Student: The target is a bacterial transcriptional regulator, the AbiEi antitoxin of a type IV toxin-antitoxin system.

Target sequence: MLVRELITAMDRWDKAGIWAYSLNTLRLLFPENERAMLKALARHERAGLITHVARGLYVNPRARSMPPDALNALVPFLRPWDFNYLSLESALSEAGWISQIPSRLTMMTTGRSQTFETPYGTLEFVHTAQRPDKLRSDLIFDARRELAVATPARALRDLKRVGRNLDLVTLHGNQNAPTHTH

Starting nanobody sequence: EVQLVESGGRLVRTGGSLRLSCAASGYTFWVYPMGWFRQAPGKEREVVAAASLSGAKAWYADSVKGRFTISRDNAKNTVYLQMNSLKPEDTAVYYCARLPPGDSPNFKQDSADYWGQGTQVTVSS

Co-folded model of the target and the binder:
Amino acid sequence: MLVRELITAMDRWDKAGIWAYSLNTLRLLFPENERAMLKALARHERAGLITHVARGLYVNPRARSMPPDALNALVPFLRPWDFNYLSLESALSEAGWISQIPSRLTMMTTGRSQTFETPYGTLEFVHTAQRPDKLRSDLIFDARRELAVATPARALRDLKRVGRNLDLVTLHGNQNAPTHTH
Amino acid sequence: EVQLVESGGRLVRTGGSLRLSCAASGYTFWVYPMGWFRQAPGKEREVVAAASLSGAKAWYADSVKGRFTISRDNAKNTVYLQMNSLKPEDTAVYYCARLPPGDSPNFKQDSADYWGQGTQVTVSS
């Protein structure tokens, strides 16, 4: 596709609230074979017109419809078939149990563990074998982000199982927080 | 308890359209993918379509792509199957199913943990 065709399509999609595209969606809208499509997308990515986030996933970097926190908004596109929840350092930091701001967004997932390096930041998924029904009381749904968030106690249990950064956890303002002893 | 109740199955002519509904209860609906399966006489139950947790993504069997559309309404705990351009080979009992969360788009009968009782769809020549 030509630059003007891509920009025109992306601007129309943005007005409809659509800021992320699968490769399959792009193939349906542009009459090109897959090889030619990938070459065109690579050219347009180098020009900054479209952003490649992950295999088969592209975003309009200029979209007004893109949520302010793009990294959170990518979760349902990266893991649409898994149950995912914010946990570990990210959830603990939001709750004030870790004073440092994490360098990445940390999630538990029913899918395979994987880390995505995206232009919007690093998103880490860590596998859990726990069923969503058994986690229900440990999670709070955040309607603004459309994302499940672990309670601080759940996030700490998840962090202990992963076995990292436990020295960063503080008892700041929470008398019921787990006590760490040597 | 988990309950899935299908409705909307009936006799239709070839080329006709039909919408199936599945009302879910007894669990947290939005944390599971949902699927439609079908079983024709003498055949194994096969996956027809699946909807992701939010409904933002759908998966379709090749035999129904472009003709069927799965959707879900997480506020109403309901999943739908819009069937267009129906063919005699679409004749089957259609089942709503709850799927485990996972990154596998190739859903099989053994993946589902709860089923509806089914609704009969018959497509006449």
């Amino acid at each position: 596709m030509l630059v003007r065709e891509l920009i025109t399509a992306m601007d129309r999609w943005d007005k409809a609230g659509i800021w992320a595209y699968s490769l399959n969606t792009l193939r349906l809208l542009f009459p090109e074979n897959e090889r030619a499509m990938l070459k065109a997308l690579a050219r347009h990515e180098r020009a900054g017109l479209i952003t490649h986030v992950a295999r088969g996933l592209y975003v309009n970097p200029r979209a007004r419809s893109m949520p302010p926190d793009a990294l959170n908004a990518l979760v349902p596109f990266l893991r649409p078939w898994d149950f995912n929840y914010l946990s570990l350092e990210s959830a603990l930091s939001e709750a004030g149990w870790i004073s440092q701001i994490p360098s990445r967004l940390t999630m538990m997932t029913t899918g395979r563990s994987q880390t995505f390096e995206t232009p919007y930041g690093t998103l880490e998924f860590v596998h859990t074998a726990q069923r969503p029904d058994k986690l229900r009381s440990d999670l709070i749904f955040d309607a603004r982000r459309e994302l499940a968030v672990a309670t601080p106690a759940r996030a700490l249990r998840d962090l202990k199982r992963v076995g990292r950064n436990l020295d960063l956890v503080t008892l700041h303002g929470n008398q019921n927080a787990p006590t760490h002893t040597h | 308890e988990v309950q899935l109740v299908e409705s909307g199955g009936r006799l239709v002519r070839t080329g006709g359209s039909l919408r199936l509904s599945c009302a879910a209860s007894g669990y947290t609906f939005w944390v599971y993918p949902m699927g439609w399966f079908r079983q024709a006489p003498g055949k194994e139950r096969e996956v027809v379509a699946a909807a992701s947790l939010s409904g933002a993504k759908a998966w379709y069997a090749d035999s129904v792509k472009g003709r069927f559309t799965i959707s879900r309404d997480n506020a109403k705990n309901t999943v739908y199957l819009q069937m267009n351009s129906l063919k005699p080979e679409d004749t089957a009992v259609y089942y709503c199913a709850r799927l485990p969360p996972g990154d596998s788009p190739n859903f099989k009968q053994d993946s589902a943990d709860y089923w509806g009782q089914g609704t009969q769809v018959t497509v006449s020549s």

Tutor: The structures and binding outcomes here are all predictions, with no affinity measurements behind them.

Student: Numbering sequentially along each chain, what does F107->Y in the binder's CDR3 do?

Tutor: The predicted effect is neutral, so the starting design remains our template, the best so far. F107 rests against target W81, while tyrosine only grazes it. That looser contact seems to cost little.

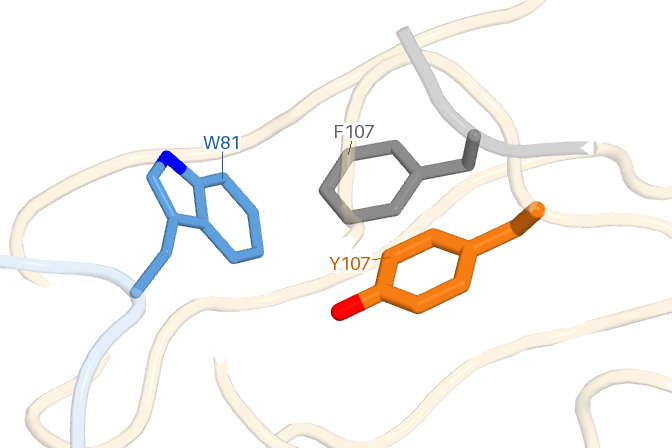
F107->Y beside target W81, with the old side chain gray, the new one orange and the target blue. In every panel, a dashed line is a polar contact in that particular model; the discussion ignores those that don't recur across predictions.

Student: What about S52->T in CDR2?

Tutor: Its predicted effect is negative. Serine nestles against target P80 and W81, but with threonine the binder has no reliable placement. There may be too little room for an added methyl group.

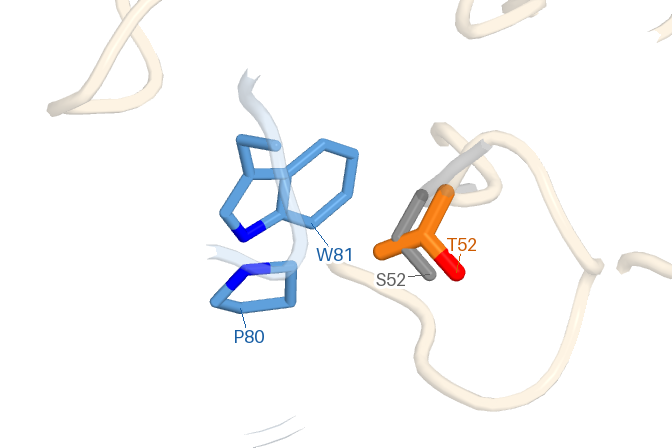
S52->T with target P80 and W81.

Student: And S52->I together with K57->L?

Tutor: The pair has a negative predicted effect. Both original CDR2 residues lie against target P80 and W81, and the mutant's binding position is uncertain. Isoleucine could crowd that loop, though either swap could be responsible.

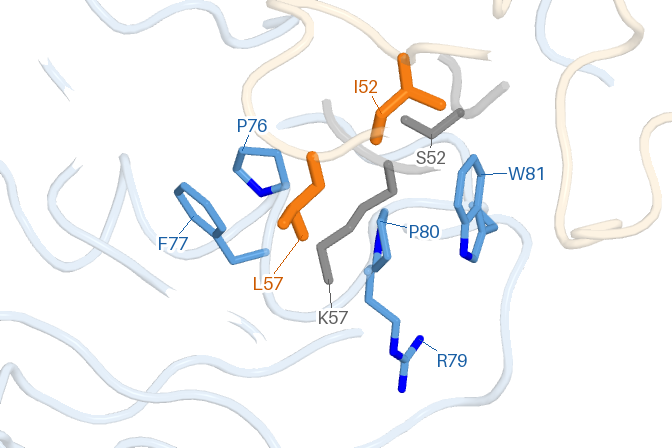
S52->I and K57->L with target P76, F77, R79, P80 and W81.

Student: How does S52->F fare alone?

Tutor: The predicted effect is strongly negative. No dependable arrangement replaces serine's fit against target P80 and W81. Aromatic rings can pair well with tryptophan, but this one is probably too large for the space.

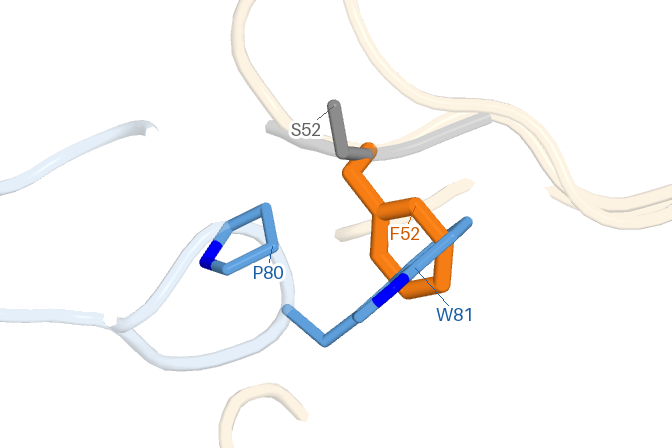
S52->F laid onto the template's pose, beside target P80 and W81.

Student: What happens with G102->S in CDR3?

Tutor: The prediction is essentially unchanged, and so the template stays. Both residues make a backbone-to-backbone hydrogen bond with target W81, which needs no particular side chain. Binder T28 loses its hydrogen bond to target R136 without an evident penalty.

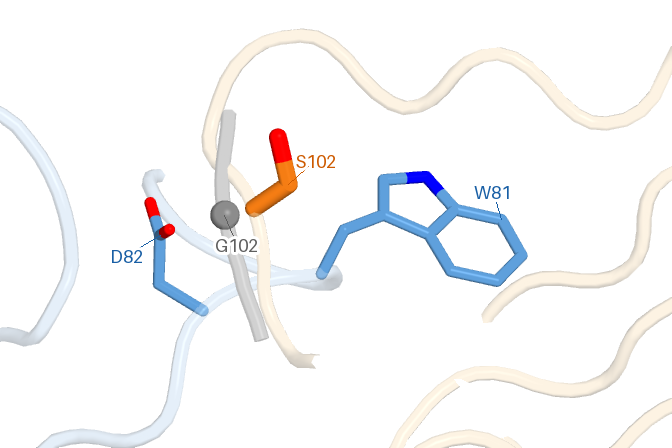
G102->S with target W81 and D82.

Student: And L53->D in CDR2?

Tutor: Here the predicted effect is negative. Leucine lies across target W81, D82 and F83, whereas the mutant cannot be placed with confidence. Aspartate plausibly suits the aromatic rings poorly and is repelled by target D82.

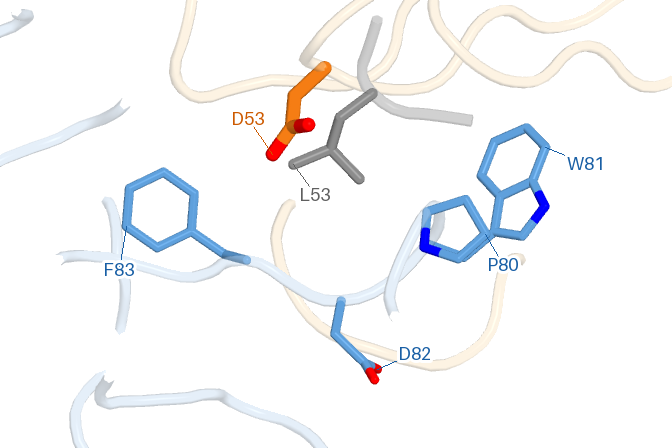
L53->D with target P80, W81, D82 and F83.

Student: What do T28->D and W30->Y do together in CDR1?

Tutor: Their predicted effect is positive, and this mutant becomes the template. T28 touches and hydrogen-bonds to target R136; D28 forms a salt bridge with it. W30 covers target F83, F141 and A148, while the smaller Y30 keeps just F141. Pairing opposite charges may help, but neither swap is tested alone, so the credit cannot be divided.

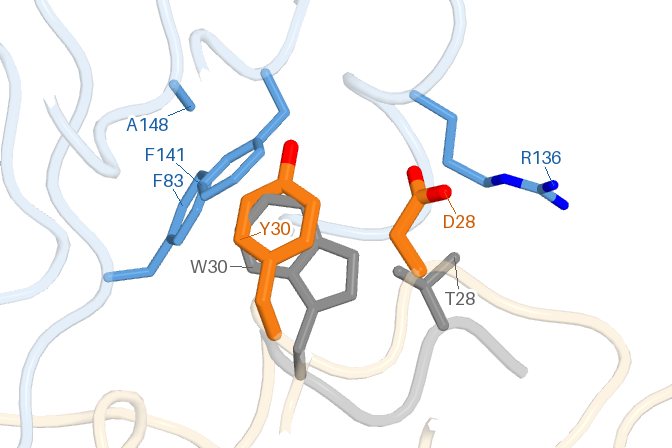
T28->D and W30->Y with target F83, R136, F141 and A148.

Student: On that template, what about S52->T with D103->S?

Tutor: The combination is negative in its predicted effect. In the template, S52 meets target P80 and W81. CDR3's D103 touches target G111 and hydrogen-bonds to the backbone of R112, while its own backbone bonds to target D82 despite their like charges. The mutant has no trustworthy pose. Since S52->T is already unfavorable alone, the contribution of D103->S is unclear.

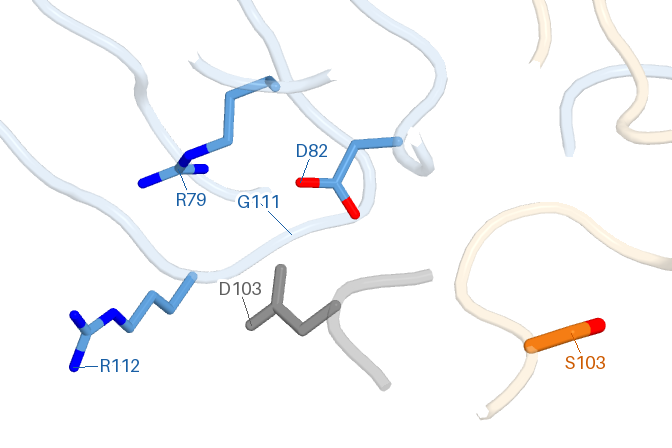
D103->S laid onto the template's pose, with target R79, D82, G111 and R112.

Student: And Y30->W with D103->Q?

Tutor: That gives a negative predicted effect. W30 regains target F83 and A148, but Q103 keeps no stable contact with the target, and binder P105 comes away from target W81. Aspartate's contacts may be worth more than relief from charge repulsion, although the paired swaps leave the cause open.

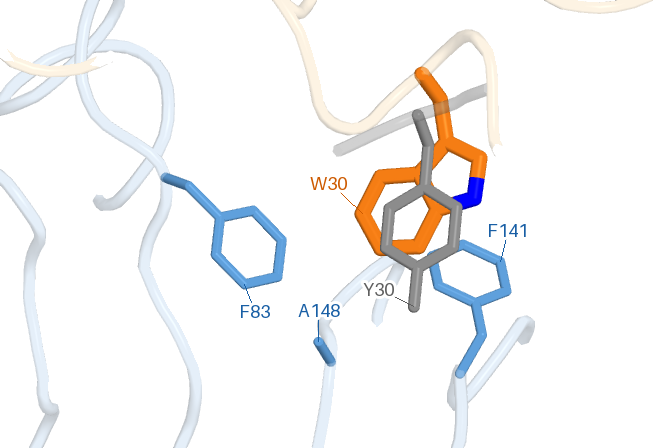
Y30->W with target F83, F141 and A148.

Student: What does A56->V do in CDR2?

Tutor: The predicted effect is strongly positive, making this the new template. Alanine only brushes target P76, whereas valine settles against both P76 and F77. Its extra methyl groups probably cover a hydrophobic patch that alanine is too short to reach fully.

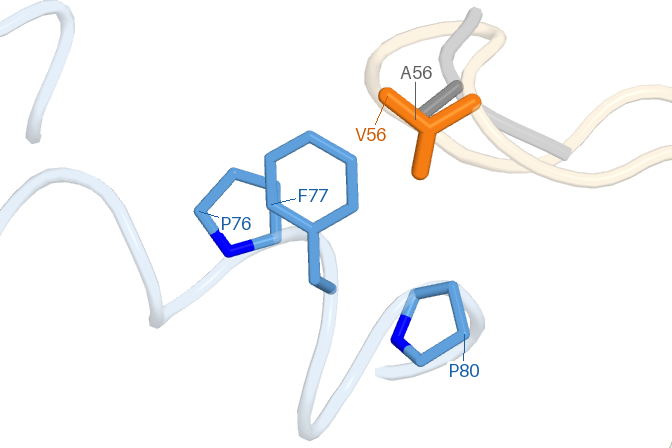
A56->V with target P76, F77 and P80.

Student: How about V31->T in CDR1?

Tutor: It has a positive predicted effect and joins the template. Threonine resembles valine in shape and keeps the contacts with target F83 and P132. Next door, binder Y32 gains contact with target P132 and D133, including a hydrogen bond to D133. The benefit may therefore come through the seating of the neighboring residue.

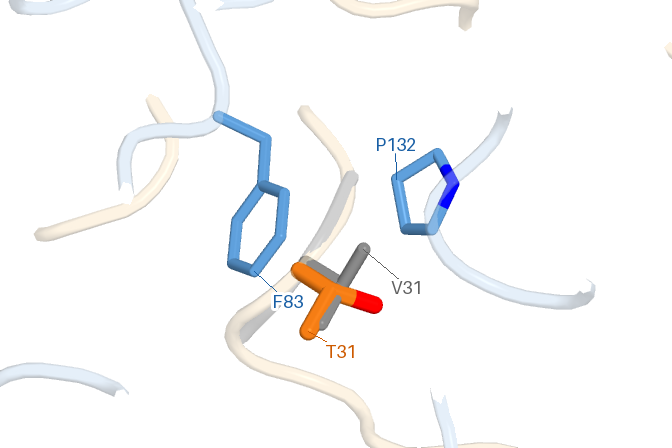
V31->T with target F83 and P132.

Student: And Y30->G?

Tutor: The predicted effect is negative. In this template the tyrosine lies against target F141 and A148, while glycine makes no lasting contact. Binder D28 also loses its packing and salt bridge with target R136, and binder V56 loses target P76. The ring may help position the binder beyond its own patch, and glycine may also loosen CDR1.

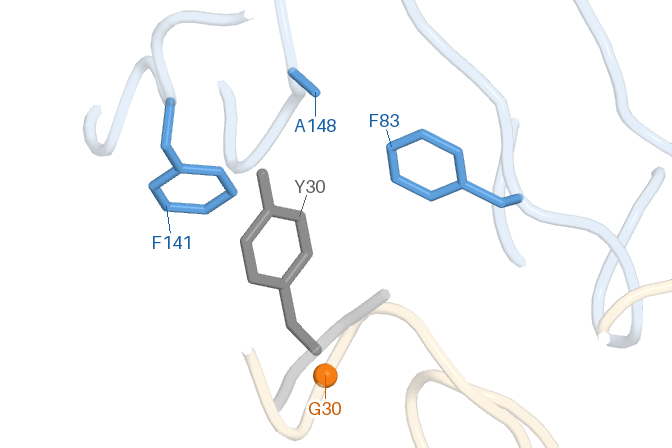
Y30->G with target F83, F141 and A148.

Student: What comes of G102->K?

Tutor: A neutral predicted effect, so the template keeps glycine. The backbone hydrogen bond to target W81 survives, and the backbone of binder P101 gains one to target T110. As with serine, the side chain seems to matter little here.

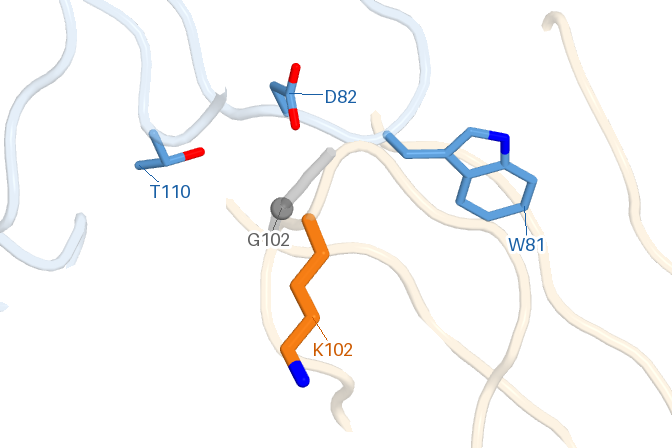
G102->K with target W81, D82 and T110.

Student: And Y27->W in CDR1?

Tutor: It makes no appreciable predicted difference and is not carried forward. Either ring only skims target D133 and R136, which suggests a position at the edge of the interface.

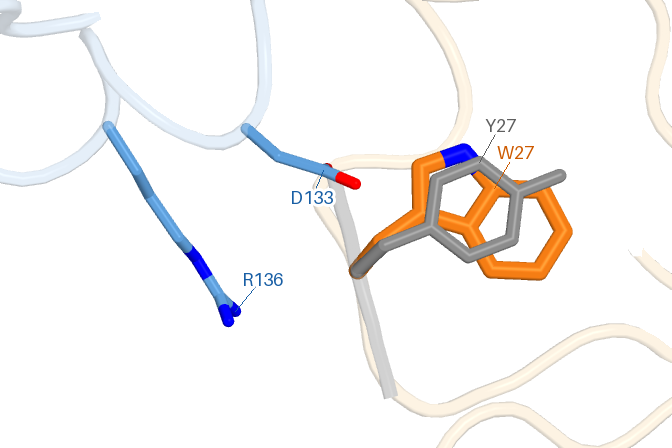
Y27->W with target D133 and R136.

Student: What about S52->K with L53->I?

Tutor: Together they have a strongly negative predicted effect. K52 still touches target P80 and W81. I53 retains the backbone hydrogen bond with target P80 and the contacts with D82 and F83, but loses W81.

Elsewhere, binder V56 loses target P76, binder K57 loses target P80, and binder Y32 no longer bonds to the backbone of target D133. New contacts, from binder Y30 to target F83 and binder S54 to target P76, apparently do not compensate. A long lysine displacing CDR2 would fit the other results at position 52, but isoleucine may share the blame.

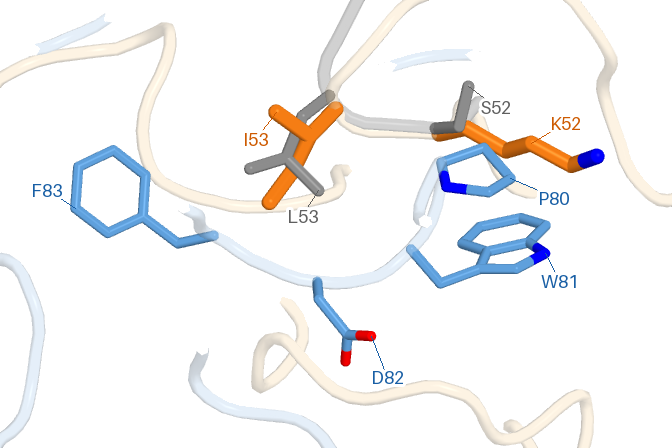
S52->K and L53->I with target P80, W81, D82 and F83.

Student: Which design ranks best overall?

Tutor: The template carrying T28->D, W30->Y, V31->T and A56->V. Relative to the start, the predicted effect is strongly positive, and the interface is modelled with confidence.

Final sequence: EVQLVESGGRLVRTGGSLRLSCAASGYDFYTYPMGWFRQAPGKEREVVAAASLSGVKAWYADSVKGRFTISRDNAKNTVYLQMNSLKPEDTAVYYCARLPPGDSPNFKQDSADYWGQGTQVTVSS

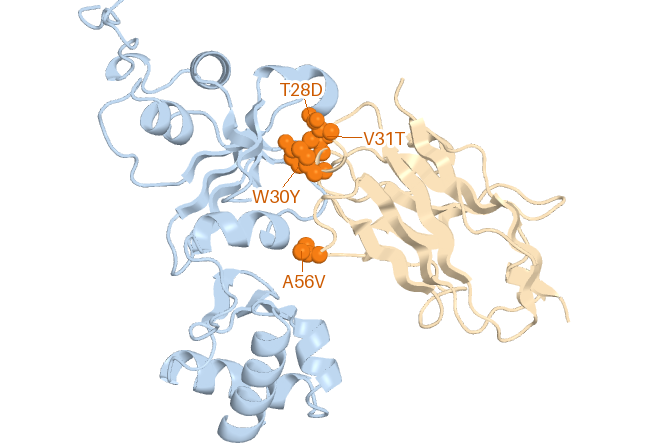
The final complex, with the target pale blue, the binder pale orange and side chains that differ from the start as orange spheres.

Student: So what does this target want from a binder?

Tutor: The predictions favor surrounding target W81 with binder P33, A50, S52, L53, K57, W59, P105 and F107, and holding its backbone with a hydrogen bond from position 102. Nearby, they favor a small serine at 52, a hydrophobic leucine at 53 and especially valine at 56, which reaches target P76 and F77.

In CDR1, the preferred design has aspartate at 28 facing target R136, an aromatic ring at 30 against target F141, and threonine at 31 beside a tyrosine that bonds to target D133. In CDR3, R98 and D113 form salt bridges with target D133 and R131, respectively, though no swap tests them.

Binder positions 27, 102 and 107 tolerate the swaps tried without gaining from them. The predictions argue against enlarging residue 52, putting an acid at 53 or stripping the ring from 30, and, less certainly, against replacing D103.